The target was a YdhG-like domain-containing protein from Alphaproteobacteria.

Target sequence: MADLPTETLAVVQELSALIRAAHPGLVEGIKWNAPSFALDGTDLVTLGLQRDGTARLVLHRGAKAKDNSDFRFDDPDGLADWPAPDRGVVVIKNSTEMAAKAEPLVAMVRRWVGA

Starting antibody Fv, numbered sequentially along each chain: VH: EVHLQQSGPELVKPGASVKMSCKTSGYTFTYYAMHWMKQSHGKSLEWIGGIMTYSGVATYNQKFKVRATLTVGRSSSTAYMDLRSLTSEDSAVYYCVRQDILESYGLAVWGAGTTVTVSS VL: DIVLTQSPGSLTVSLGQRATISCRASESLLDFGDNYLHWYQQKPGQSPKLLIYRASELEFGIPARFNGSGSGTDFALTINPVEADDVATYFCQQDEDSPYTFGGGTKLEIK

All structures and binding effects here were computed, not measured, and may be mistaken.

## Mutant 1: heavy 106

The swap was G to F at position 106 in heavy CDR-H3, where the glycine only grazed target N33. It was predicted to diminish binding relative to the starting design, which remained the baseline. The mutant could not be placed reliably on the target. Perhaps the loop lacked room for a ring or needed glycine's flexibility.

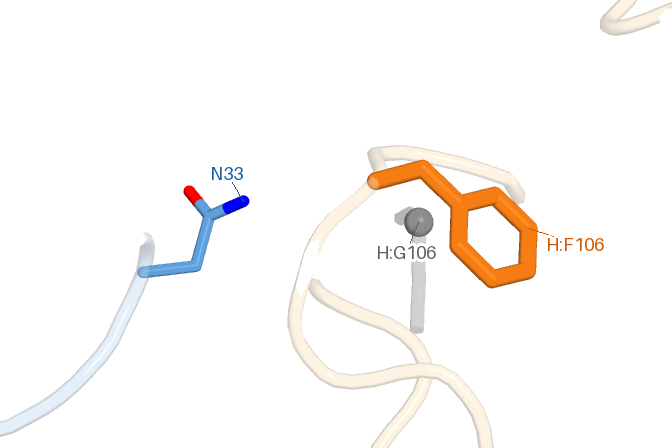
Heavy G to F at position 106 near target N33, with the old side chain gray, the new one orange and target residues blue. Here and below, any dashes link polar atoms that lie close in one sampled model; a bond that most other predictions lack is treated as absent in the text.

## Mutant 2: heavy 103 and 104, light 53

This mutant combined heavy E to P at position 103, heavy S to K at position 104 and light Y to W at position 53. Heavy E103 had formed a salt bridge with target R56, and heavy S104 had hydrogen-bonded to target W32 and N33. Light Y53, in the framework, had hydrogen-bonded to target R51.

Together the swaps were expected to reduce affinity and were dropped. No dependable pose emerged, and any of the three altered polar side chains could have mattered.

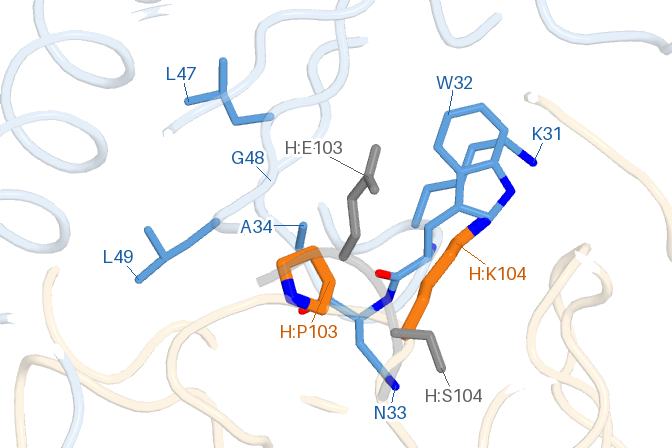
Heavy E to P at position 103 and S to K at position 104, overlaid on the baseline pose near target W32, N33 and L49.

## Mutant 3: heavy 103 and 104

The same heavy residues, partners of target R56, W32 and N33, were changed differently: E to Q at position 103 and S to G at position 104. The pair was predicted to impair binding, and the baseline stood. The pose was uncertain. Glutamine keeps glutamate's shape without its charge, so a lost salt bridge was a plausible cause, though the glycine may have contributed.

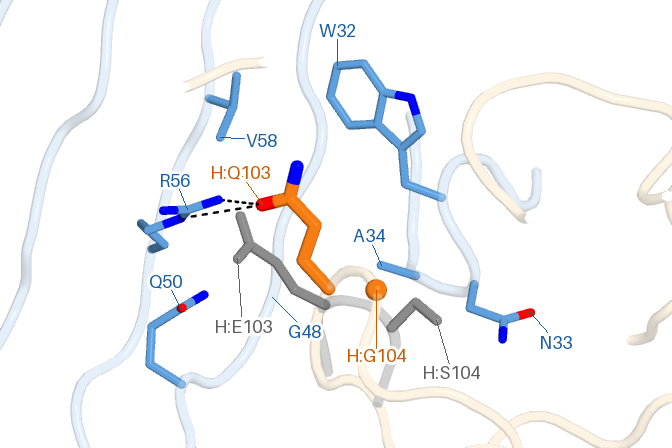
Heavy E to Q at position 103 and S to G at position 104, with target W32, N33 and R56.

## Mutant 4: heavy 103

Heavy E to P at position 103 was tested alone, replacing the acid paired with target R56. This was enough to diminish predicted binding, so it was discarded. Again the model settled on no clear pose. Proline removes the charge and constrains the backbone, and either could have hurt.

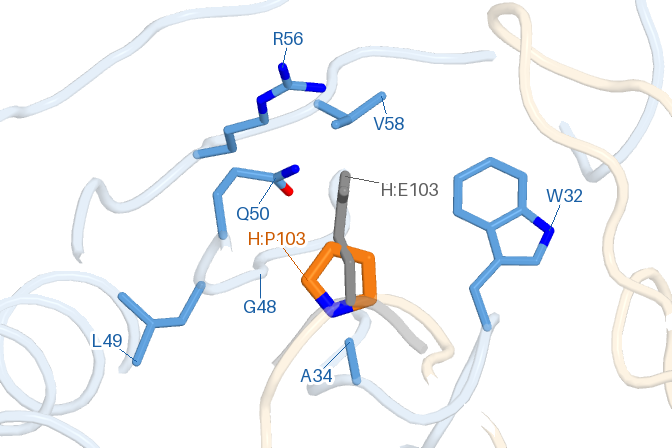
Heavy E to P at position 103, with target W32, L49 and R56.

## Mutant 5: heavy 102, light 32

Heavy L to R at position 102 came with light F to N at position 32. The leucine had rested against target L4 and L49, while the phenylalanine, in CDR-L1, had touched target W32, V58, P83, R87 and V89.

Affinity was expected to fall, and neither swap was kept. With no trustworthy pose, the likeliest explanation was that two largely nonpolar patches had been given polar partners.

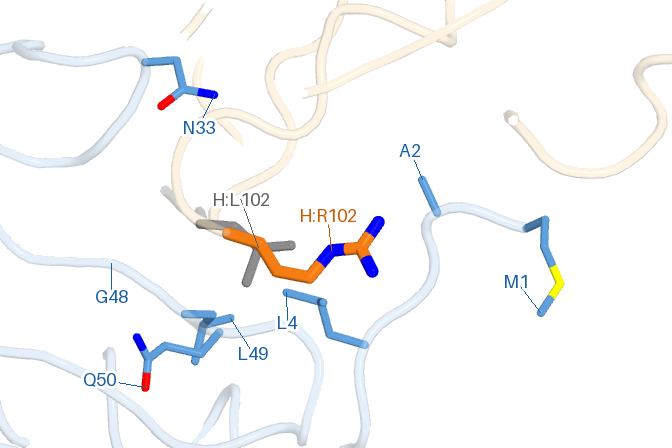
Heavy L to R at position 102, with target L4, L49 and Q50.

## Mutant 6: heavy 31, light 32 and 96

The swaps were heavy Y to M at position 31, light F to M at position 32 and light E to T at position 96. Heavy Y31 had leaned on target L9, light F32 had covered the patch around target W32 and V58, and light E96 had hydrogen-bonded to target K31 and W32.

The combination was predicted to impair binding and was set aside. Its placement was unresolved, but flexible methionines may have been poor substitutes for flat rings.

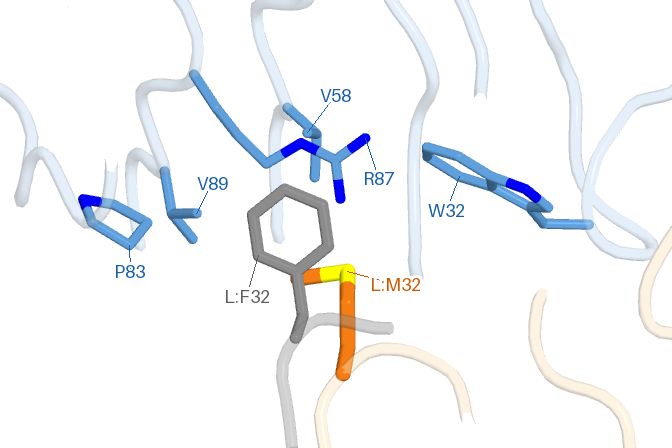
Light F to M at position 32, with target W32, V58, P83, R87 and V89.

## Mutant 7: heavy 102 and 104

Two heavy swaps were paired: L to F at position 102 and S to R at position 104. The leucine had contacted target L4 and L49, and the serine had bonded to target W32 and N33. This mutant was predicted to boost binding and became the baseline.

Heavy F102 kept both leucine contacts and also reached target Q50 and R51. Heavy R104 lay against target W32, although close to the like charge of target R56. Heavy D100 gained a salt bridge to target R51, while light E96 lost hydrogen bonds. Broader packing probably outweighed the costs, but neither swap was isolated.

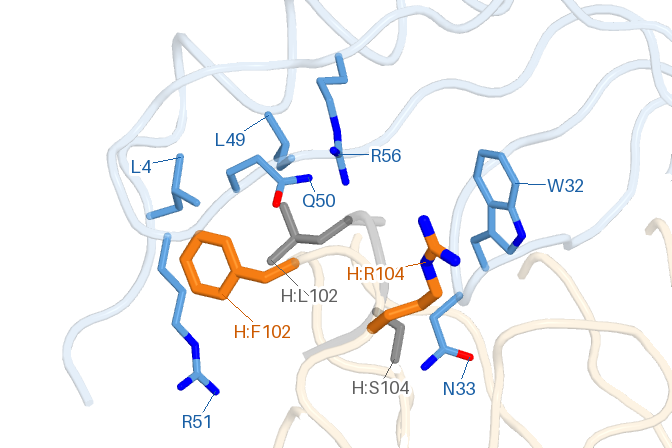
Heavy L to F at position 102 and S to R at position 104, with target L4, W32, L49, R51 and R56.

## Mutant 8: heavy 101, light 31 and 32

Heavy I to V at position 101 accompanied light D to E at position 31 and light F to M at position 32. The isoleucine had touched target L4, L9 and L49, the aspartate had paired with target R87, and the phenylalanine had met target W32, R56, V58 and V89.

These swaps were expected to reduce affinity, leaving mutant 7 as the baseline. Light E31 preserved the salt bridge, but heavy V101 reached only target L4, and light M32 only target P83 and V89. Heavy E103 also lost its bridge to target R56. That loss and the thinner packing were the likely causes.

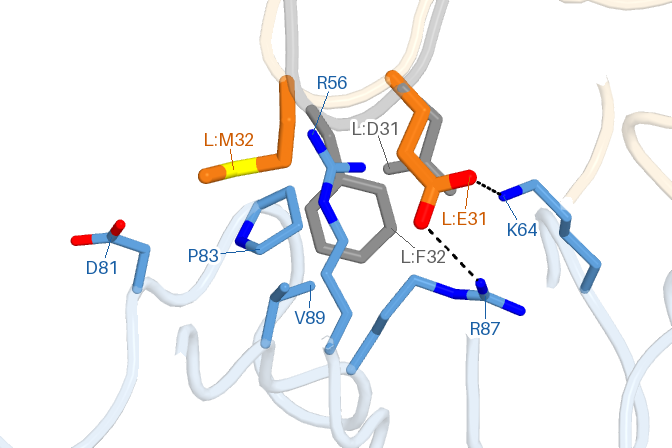
Light F to M at position 32 and D to E at position 31, with the baseline overlaid on the new pose near target R56, P83, R87 and V89.

## Mutant 9: heavy 102

Heavy F to Y at position 102 added a hydroxyl to the ring that had contacted target L4, L49, Q50 and R51. The swap was expected to enhance affinity and was carried forward.

The tyrosine sat in a different spot, against target V12 in a helix and target A34 and P35 in a strand. Its backbone hydrogen-bonded to that of target L49, while heavy I101 lost touch with target L9. The hydroxyl had no evident partner, so the gain probably came from the repositioning.

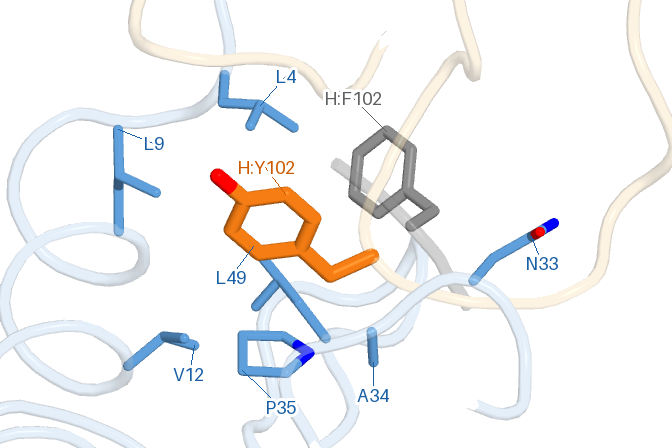
Heavy F to Y at position 102, with target V12, A34, P35 and L49.

## Mutant 10: heavy 52, 99 and 101

The heavy swaps were M to L at position 52, Q to E at position 99 and I to Y at position 101. The methionine, in CDR-H2, had touched target I30, A34 and P35. The glutamine had hydrogen-bonded to the backbone of target N33, and the isoleucine had met target L4, L49 and R51.

Predicted binding improved, making this the baseline. Heavy L52 lay against target E28, I30 and P35, and heavy E99 touched target N33 without the hydrogen bond. Heavy Y101 still contacted target L4 and L49, and added hydrogen bonds to the backbone of target A2, D3 and L4 and, through its own backbone, to target N33. Tyrosine's mix of ring and hydroxyl plausibly suited this stretch, though the credit could not be divided among the swaps.

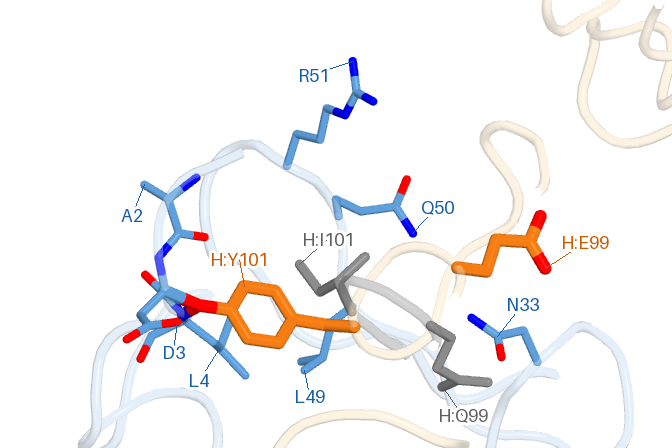
Heavy I to Y at position 101 and Q to E at position 99, with target A2, D3, L4, N33 and L49.

## Mutant 11: heavy 102

Heavy Y to F at position 102 removed the hydroxyl from a ring now nestled among target V12, A34, P35 and G48. Predicted binding was essentially unchanged, and the baseline kept its tyrosine.

The phenylalanine held the same site and the backbone bond to target L49. In this background the ring appeared to matter more than the hydroxyl; the contacts did not fully explain why tyrosine had been favored earlier.

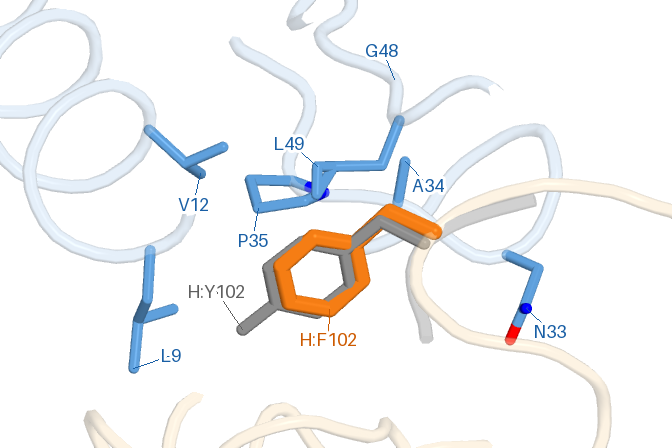
Heavy Y to F at position 102, with target V12, A34, P35, G48 and L49.

## Mutant 12: heavy 103

The swap was heavy E to G at position 103. The glutamate had bridged to target R56 and bonded through its backbone to target N33. Glycine was predicted to diminish binding and was not adopted.

The backbone bond survived, but the salt bridge vanished, and heavy Y54 let go of target Q13. New contacts from heavy T28 and Y31 to target D3 apparently did not compensate. As with proline, the missing acid was a likely cause.

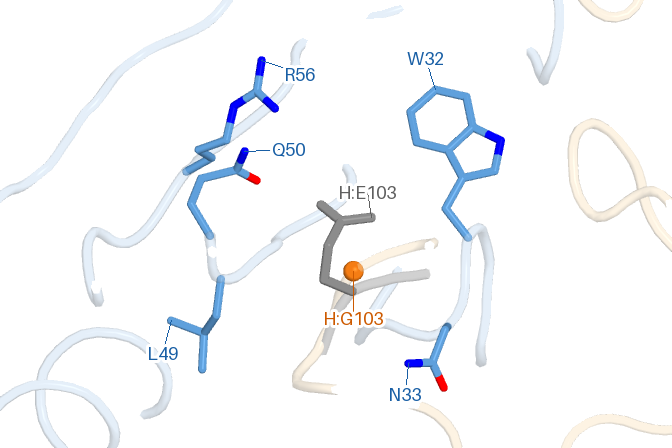
Heavy E to G at position 103, with target N33 and R56.

## Mutant 13: heavy 52 and 103

Heavy L to S at position 52 joined heavy E to R at position 103. The leucine had covered target E28, I30 and P35, and the glutamate had paired with target R56.

Affinity was expected to drop sharply, and the baseline stayed. No convincing pose was found. Serine offers little nonpolar surface, and the reversed charge would probably have repelled target R56.

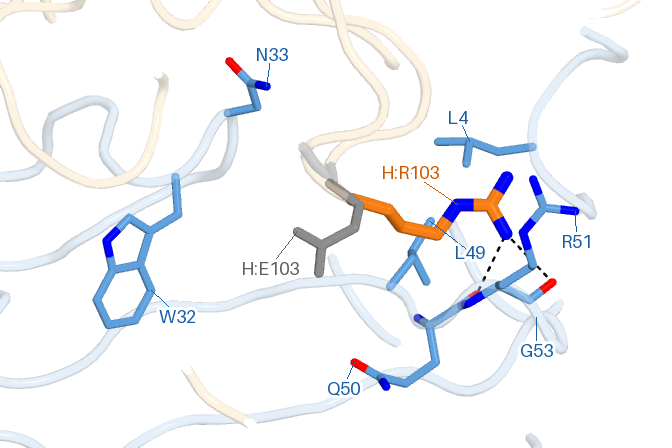
Heavy E to R at position 103, with target W32, N33, L49 and R51.

## Mutant 14: heavy 98 and 104, light 96

This mutant carried heavy R to Y at position 98, heavy R to N at position 104 and light E to N at position 96. Heavy R98 had made no lasting target contact, heavy R104 had rested on target W32, and light E96 had bonded to that tryptophan through its backbone.

The set was predicted to impair binding severely and was rejected. Heavy N104 still touched target W32 and bonded to the backbone of target N33, but light N96 only brushed the target. Heavy D100 lost its bridge to target R51, and heavy Y102 lost target V12 and the bond to target L49. Heavy Y98 made no steady contact either, but changing the base of CDR-H3 may have shifted the loop.

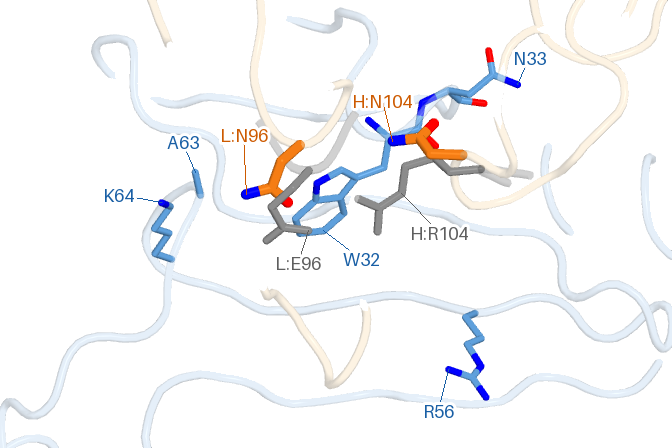
Heavy R to N at position 104 and light E to N at position 96, with target W32, N33 and R56.

## Mutant 15: heavy 102 to 104

The heavy swaps were Y to G at position 102, E to G at position 103 and R to S at position 104. These side chains had engaged the target's V12 patch, R56 and W32, respectively. A large loss of affinity was expected, and none was retained.

Heavy G102 kept only its backbone bond to target L49, while heavy G103 and S104 skimmed the surface. Heavy D100 and Y101 lost their backbone bonds to target N33. The stripped loop was probably too small and flexible to hold its place.

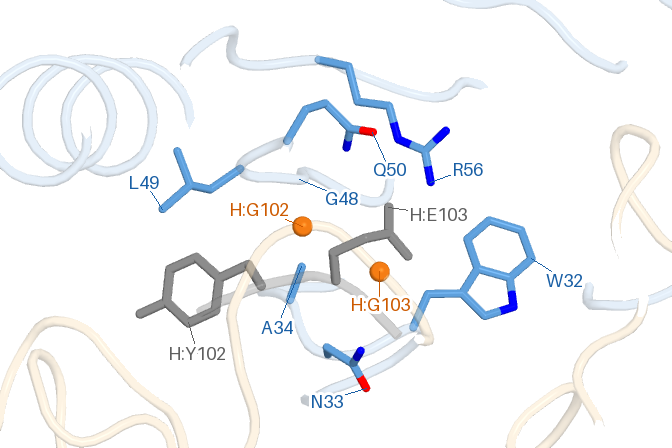
Heavy Y to G at position 102 and E to G at position 103, with target A34, G48, L49 and R56.

## Mutant 16: heavy 52, 102 and 104

Heavy L to A at position 52 came with heavy Y to G at position 102 and heavy R to S at position 104. The leucine and tyrosine had both touched target P35, and the arginine had contacted target W32.

The mutant was predicted to diminish binding greatly, so the baseline held. Its pose could not be established. Keeping heavy E103 apparently could not offset so much lost packing.

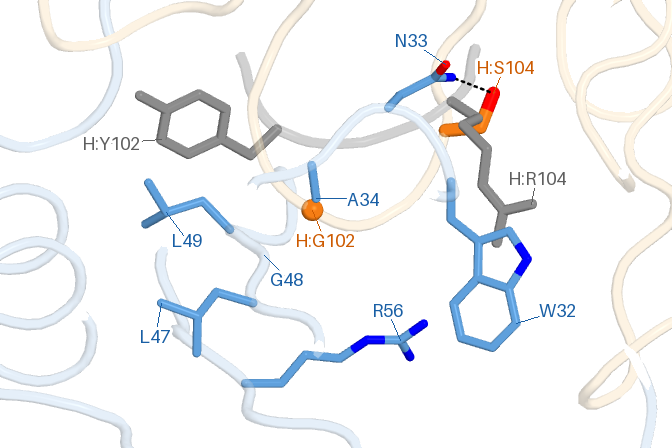
Heavy Y to G at position 102 and R to S at position 104, with target W32, A34, P35 and L49 among the surrounding residues.

## Best design and what the predictions favored

Mutant 10 was the best overall, with a confidently modelled interface and much stronger predicted binding than the start. It differed at heavy L52, E99, Y101, Y102 and R104.

Final sequence: VH: EVHLQQSGPELVKPGASVKMSCKTSGYTFTYYAMHWMKQSHGKSLEWIGGILTYSGVATYNQKFKVRATLTVGRSSSTAYMDLRSLTSEDSAVYYCVREDYYERYGLAVWGAGTTVTVSS VL: DIVLTQSPGSLTVSLGQRATISCRASESLLDFGDNYLHWYQQKPGQSPKLLIYRASELEFGIPARFNGSGSGTDFALTINPVEADDVATYFCQQDEDSPYTFGGGTKLEIK

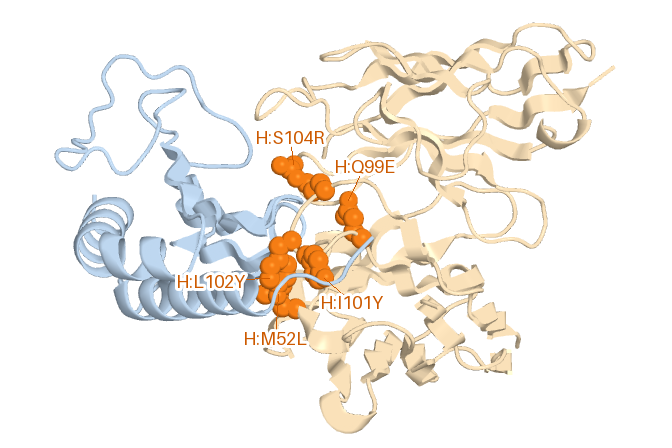
The final complex, with the target pale blue, the antibody pale orange and side chains changed from the start as orange spheres.

The predictions favored a bulky CDR-H3 bonded through its backbone to target N33 and L49. The clearest preferences were an aromatic ring at heavy 102, against target V12, A34 and P35, and glutamate at heavy 103, opposite target R56. Heavy D100, light D31 and light D97 supplied further acids for target R51, R87 and K31.

Combined swaps gave less certain support for tyrosine at heavy 101 beside the target's N-terminus, a long side chain at heavy 104 against target W32, a sizeable nonpolar residue at heavy 52 over target I30 and P35, and phenylalanine at light 32 against target W32 and V58. The predictions argued against removing the acid at heavy 103, putting a large ring at heavy 106, or shrinking several packing side chains at once.